# Side-chain substitutions in a minibinder against a bacterial four-helix bundle protein

The target is a four-helix bundle protein from bacteria.

Target sequence: MKHHKQLEVWKRSVALAGAIYSVTRGFPPEEKYGLTSQMCRAAVSIASNIAEGAARQTLKEFIHFLHISSGSASELDTQIEIAKLINMGHSENLLKAQQDLSQISRMLKGLIRSLEKRR

Starting binder sequence: DPVEFSMDDEEWRIFFRVMAKLFKLFFLKGYTKDQLREMVERYIEATGGTPRARKAAQAALKVMLPFVDAYLKEIGASN

Structure prediction before any mutation:
């Protein structure tokens, strides 16, 4: 299996997690255990599940973890939409993070499709 | 690929296993760069100190540390 695609999507997801931690620092302190926590956890889950899957022995396990990662990406997208709707945080940074997330989601779906064709 | 990523399949599995741990320790546990370096050395020792484990774990650290530096600079600039 070629590893450059999974490394690239992982690197992008780590950068996204940093961006989410950075933008949520501007959220009100009341959100520390609310939206801030939820967004940070979802962002970490994207990168964590890519790496966990890539460390597994089988293609089936890898695909499973990539689906979990894709689900976390959908969750984070909704949370960013909520943050935008209630004017929370810096809108430019939220828009950039959402654009990066969209690219990661497309890469995850493409990787899953590619791997499923090999089964 | 960079020379540090000229790895076989098992080395890549070790790499991603260590990456997952480094990422979680940094973002969820608040580890410093020195603590991340220390964890990698302990991981290598716990796995027998083999050249394979050292190569893959050190490669993971090399990818993670520039990201940590970039992130810390970004949030410092936001203060």
């Amino acid at each position: 299996m070629k590893h450059h695609k999974q490394l690239e999507v992982w690197k992008r997801s780590v950068a996204l997690a940093g961006a989410i931690y950075s933008v949520t620092r501007g959220f009100p302190p009341e959100e520390k255990y609310g939206l801030t926590s939820q967004m940070c956890r979802a962002a970490v889950s994207i990168a964590s599940n890519i790496a966990e899957g890539a460390a597994r022995q089988t293609l089936k396990e890898f695909i499973h973890f990539l689906h979990i990662s894709s689900g976390s990406a959908s969750e984070l997208d909704t949370q960013i939409e909520i943050a935008k709707l209630i004017n929370m945080g810096h809108s430019e940074n939220l828009l950039k993070a959402q654009q990066d997330l969209s690219q990661i989601s497309r890469m995850l779906k493409g990787l899953i499709r590619s791997l499923e064709k090999r089964r | 690929d960079p020379v540090e990523f000229s790895m076989d399949d098992e080395e890549w599995r070790i790499f991603f296993r260590v990456m997952a741990k480094l990422f979680k320790l940094f973002f969820l546990k608040g580890y410093t760069k020195d603590q991340l370096r220390e964890m990698v050395e302990r991981y290598i020792e716990a796995t027998g100190g083999t050249p394979r484990a050292r190569k893959a774990a050190q490669a993971a650290l090399k990818v993670m540390l520039p990201f940590v530096d970039a992130y810390l600079k970004e949030i410092g600039a936001s203060n």

Every structure and binding outcome described here is a computational prediction rather than a measurement.

## The binder's second helix

For F27V, the prediction is that binding deteriorates. Binder Phe27, in helix 2, rests against target Gly18 and Tyr21 and forms a backbone hydrogen bond to Tyr21. Valine keeps only the packing against Tyr21, and binder Trp12, Phe16 and Phe23 also lose contacts. The short, branched side chain probably cannot cover the shallow surface beside the target's glycine as a flat ring can. The starting design remains the baseline.

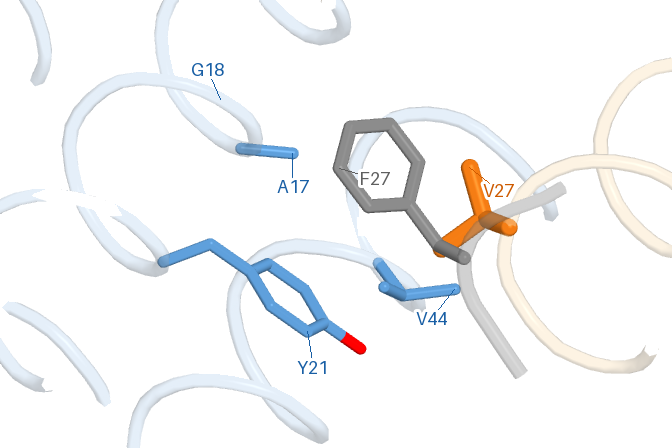
F27V beside target Ala17, Gly18, Tyr21 and Val44, with the old side chain in gray, the new one in orange and target residues in blue. Here and below, any dashes link polar atoms that lie close in one sampled model; the text follows the consensus of the predictions, so the two can differ.

With D9F, the binder is predicted to grip the target less well. Binder Asp9, early in helix 2, hydrogen-bonds to target His3, whereas phenylalanine finds no lasting partner. Binder Phe16 also loses touch with target Trp10. Added hydrophobic area seems to be of little use where the target offers a polar interaction, and Asp9 is retained.

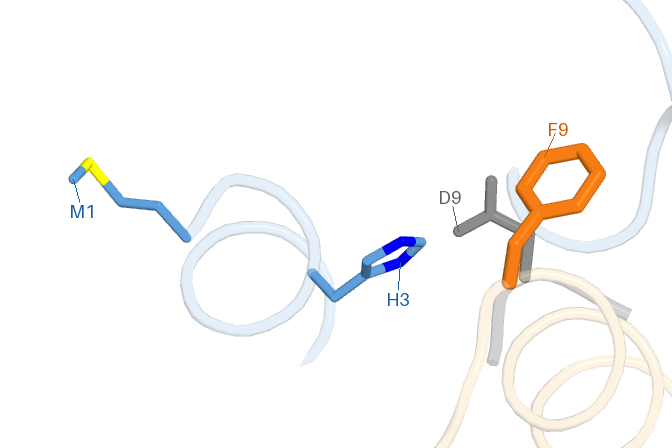
D9F with target Met1 and His3.

R13K makes predicted binding weaker. Binder Arg13 lies along target Ala55 and Gln57, where a helix gives way to a loop, and hydrogen-bonds to the backbone of target Arg56. Lysine preserves the charge but contacts only Ala55, and new packing of binder Ala20 and Lys24 against target Ala51 and Ser48 does not compensate. Arginine stays, its reach and hydrogen-bonding head apparently offering more than charge alone.

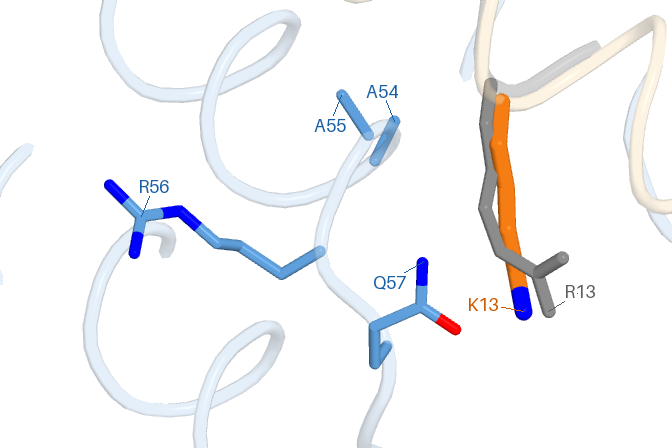
R13K with target Ala54, Ala55, Arg56 and Gln57.

When F23L is modeled, the complex is greatly stabilized. Binder Phe23 spans two target helices, touching Val14 and Ala17 on one and Val44 and Ala47 on the other. Leucine keeps only the latter pair, but binder Phe27 now reaches target Val44, and binder Glu4 reaches target Leu7. A plausible reading is that the ring is too bulky for this site and that a smaller hydrophobic group lets the rest of the binder settle. This variant becomes the baseline.

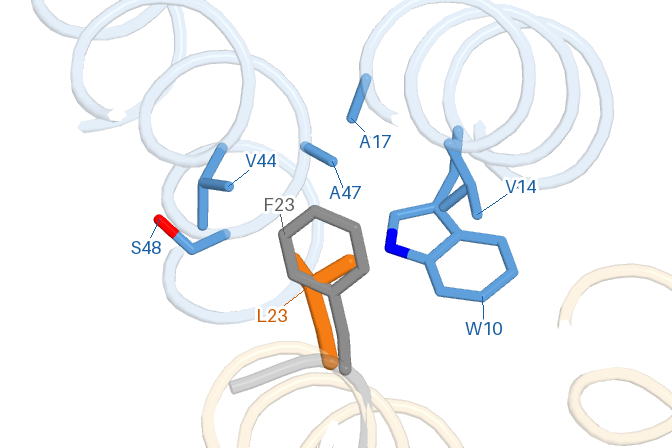
F23L among target Trp10, Val14, Ala17, Val44, Ala47 and Ser48.

For L28I, the computed verdict is neutral. Either isomer at this helix 2 position meets target Val44, although the distant contact between binder Glu4 and target Leu7 disappears. The site appears indifferent to where the side chain branches, and the baseline keeps Leu28.

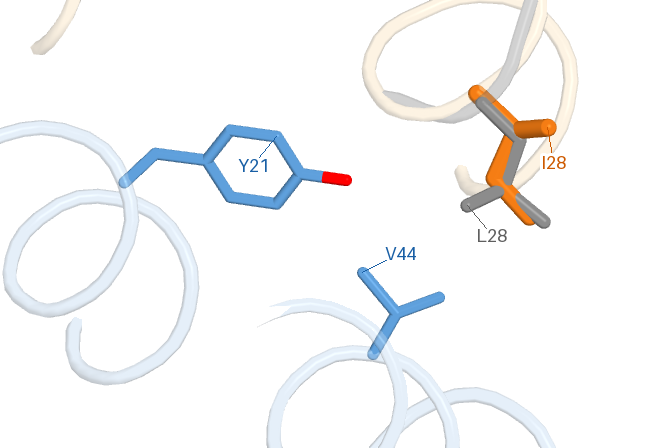
L28I next to target Tyr21 and Val44.

The result for E4M+F16M is that predicted binding holds steady. Binder Glu4, in helix 1, touches target His4 and Leu7 and forms a salt bridge with target Lys11, while methionine retains only Leu7. At binder position 16, methionine preserves the ring's contacts with target Trp10, Ala51 and Ala54 but gives up Gln6, Leu7 and Ala55. A hydrogen bond appears between binder Trp12 and target Gln6 as the one between binder Asp9 and target His3 is lost. These changes may offset one another, and neither substitution is carried forward.

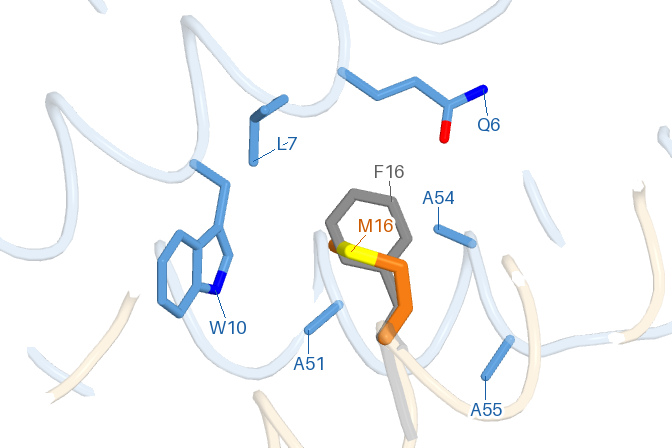
F16M among target Gln6, Leu7, Trp10, Ala51, Ala54 and Ala55.

With A20S, the binder is expected to hold the target about as well as before. Binder Ala20 sits against target Glu52, while serine only grazes that residue and the nearby Ser48 and Ala51. The added hydroxyl finds no steady hydrogen bond to the target, which may be why it brings no benefit. Alanine remains.

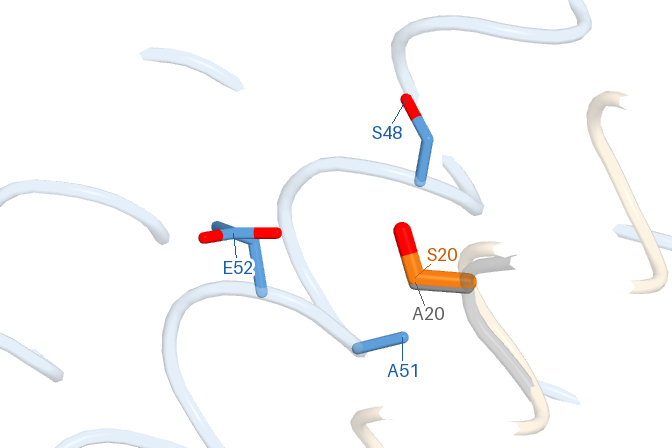
A20S facing target Ser48, Ala51 and Glu52.

## The target's loop and its Trp10 helix

R13F+F67V makes modeled binding far weaker. Phenylalanine at binder position 13 keeps arginine's contacts with target Ala55 and Gln57 and adds Arg56, but puts a nonpolar ring beside a polar loop. In binder helix 4, Phe67 covers target Lys11, Val14 and Ala15, whereas valine reaches only Val14. Binder Glu4 and Phe16 also part from target Leu7 and Trp10, respectively. Either substitution could account for the decline, and both are discarded.

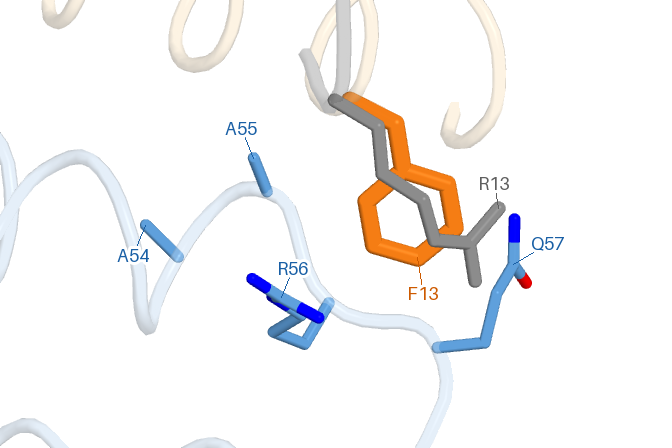
R13F beside target Ala54, Ala55, Arg56 and Gln57.

When W12I is modeled, the stability of the complex is essentially unaffected. Binder Trp12 lies against target His3 and Leu7, and isoleucine keeps only His3. Binder Phe15 and Phe16 also cover Leu7, which may make the large indole dispensable. The baseline is unchanged.

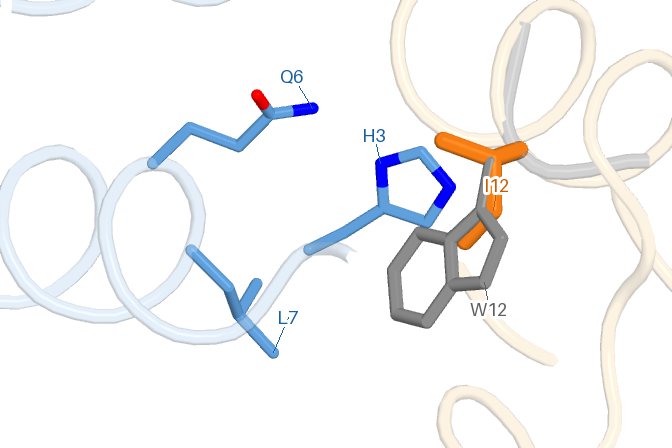
W12I with target His3, Gln6 and Leu7.

For F5D+L23V, the predicted verdict is favorable. Binder position 5, in helix 1, has no persistent target contact as either phenylalanine or aspartate. At position 23, leucine's packing against target Val44 and Ala47 gives way to valine's against Trp10. Binder Lys24 gains target Ser48 and binder Met64 gains target Trp10 and Val14, although binder Phe16 loses Trp10. The pattern fits a preference for less bulk at position 23, but an indirect contribution from Asp5 cannot be excluded. Both substitutions enter the baseline.

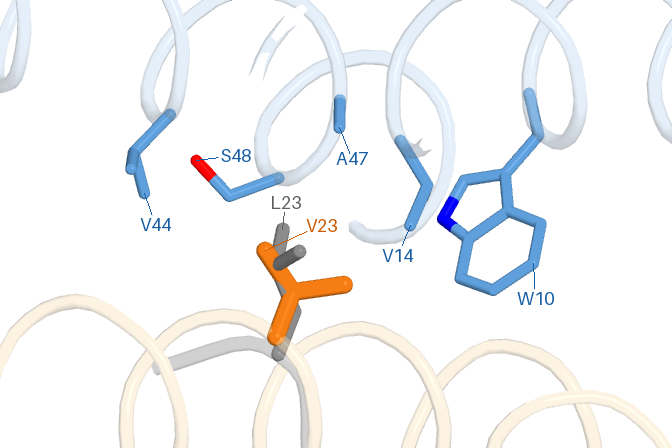
L23V among target Trp10, Val14, Val44, Ala47 and Ser48.

The conclusion for M19G is that predicted binding improves. Binder Met19, in the middle of helix 2, presses against target Trp10, which glycine scarcely reaches. In its place, binder Phe15 and Phe16 close on Trp10 and binder Val63 meets target Lys11, while binder Met64 loses its Trp10 contact. Glycine usually costs helix stability, but here the space it leaves probably lets the target's indole sit against the binder's aromatic rings. M19G is carried forward.

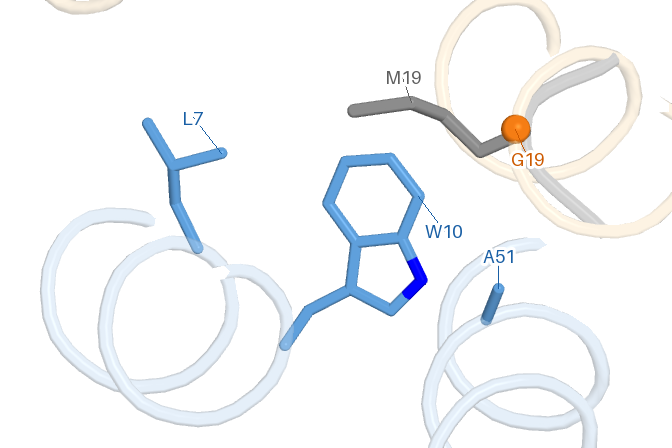
M19G with target Leu7, Trp10 and Ala51.

With R13Y+F15R, the binder's computed grip on the target loosens. Tyrosine at binder position 13 touches target Ala55 and Gln57, as arginine does. Binder Phe15 lies against target Leu7 and Trp10, whereas its charged replacement only brushes Leu7. Binder Val63 gains Trp10, but binder Phe16 loses it, and binder Glu4 separates from target His4. Disruption of the hydrophobic patch is a likely cause, though neither substitution is tested alone. The pair is not kept.

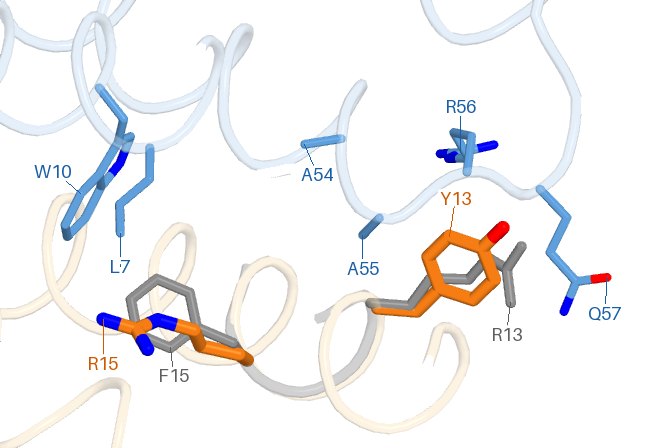
R13Y+F15R with target Leu7, Trp10 and Ala54 through Gln57.

## The edges and center of the interface

I75V makes no appreciable difference to predicted binding. Binder Ile75, late in helix 4, leans on target Arg25, and the shorter valine does the same. The extra carbon seems to contribute little, and the baseline keeps isoleucine.

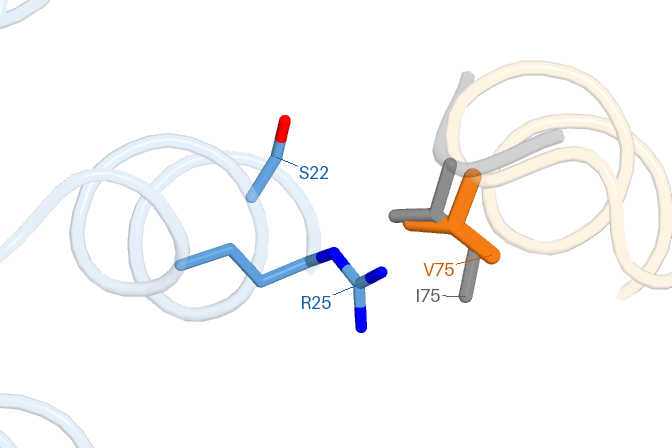
I75V near target Ser22 and Arg25.

When G19Y is modeled, the complex is severely destabilized. Where binder Gly19 hardly meets target Trp10, tyrosine packs against both Trp10 and Val14, and binder Val63 shifts from target Lys11 to Trp10. However, the salt bridge from binder Lys24 to target Glu52 breaks, and binder Met64 leaves Val14. Since methionine and tyrosine both fare worse than glycine, bulk here probably makes local contacts at the expense of the wider fit. Gly19 stays.

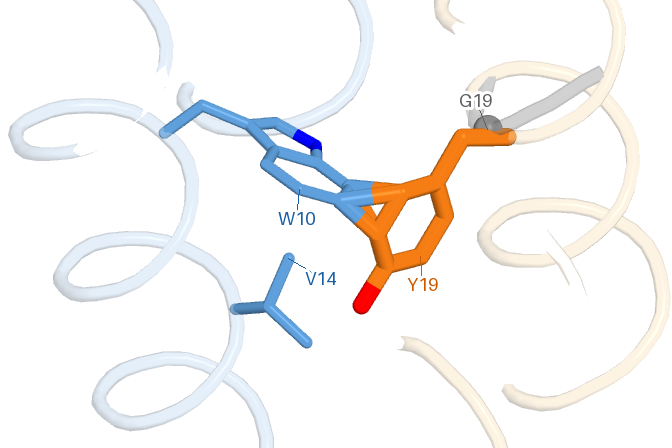
G19Y with target Trp10 and Val14.

For I75A, the modeled verdict is neutral. Alanine barely maintains the contact of binder Ile75 with target Arg25, and binder Tyr71 loses target Ser22. Together with the valine variant, this suggests that packing at this edge matters little. The substitution is not adopted.

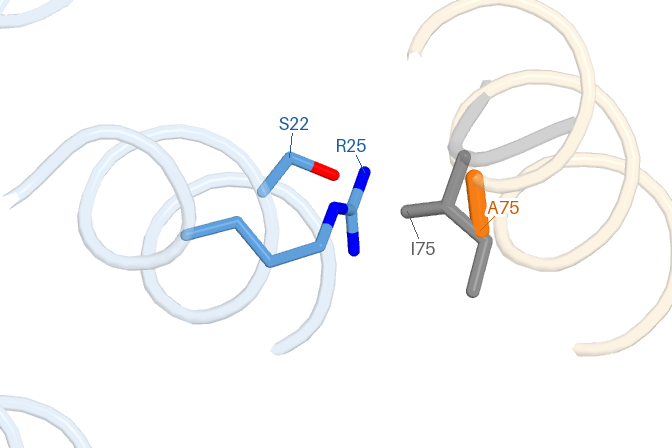
I75A near target Ser22 and Arg25.

For E4H, the expectation is that binding holds steady. In this baseline, binder Glu4 hydrogen-bonds to target His4 and rests against both it and target Leu7. The substituted histidine keeps only Leu7, so the polar contact appears dispensable, in keeping with the earlier variant containing E4M. Glutamate is retained.

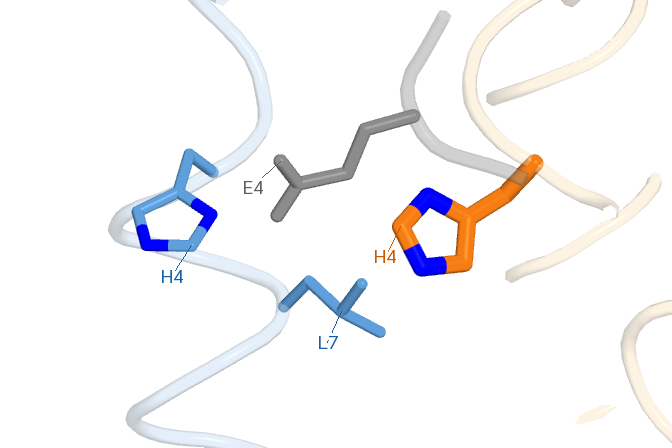
Binder substitution E4H with target His4 and Leu7.

## What the target asks of a binder

The best design overall carries F5D+M19G+F23V relative to the start. It is predicted to bind far better than the starting design, and its interface is modeled with confidence.

Final binder sequence: DPVEDSMDDEEWRIFFRVGAKLVKLFFLKGYTKDQLREMVERYIEATGGTPRARKAAQAALKVMLPFVDAYLKEIGASN

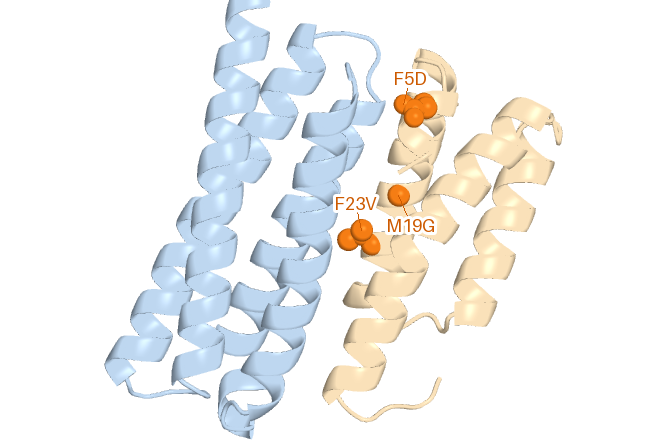
The whole final complex, with the target in pale blue, the binder in pale orange and the side chains that differ from the start as orange spheres.

The predictions favor a binder that leaves room around target Trp10 and Val14, with glycine at position 19 and a modest aliphatic residue at 23. Leucine there is far better than phenylalanine, and valine is better again, though tested only alongside Asp5. Around this center, aromatic side chains carry the interface. The clearest case is binder Phe27 against target Gly18 and Tyr21, while support for Phe15 over target Leu7 and Trp10, and for Phe67 over target Lys11, Val14 and Ala15, comes only from paired substitutions.

Among polar residues, the predictions favor binder Asp9 beside target His3 and binder Arg13 beside the target's loop. Binder positions 4, 12, 20, 28 and 75 tolerate the replacements tried, as does 16 when changed together with 4. The models argue against bulk at 19 or 23, trimming the ring at 27, placing a hydrophobic ring at 9, and treating lysine as equivalent to arginine at 13. Against this target, a central side chain is best judged by the fit it allows its neighbors as well as by its own contacts.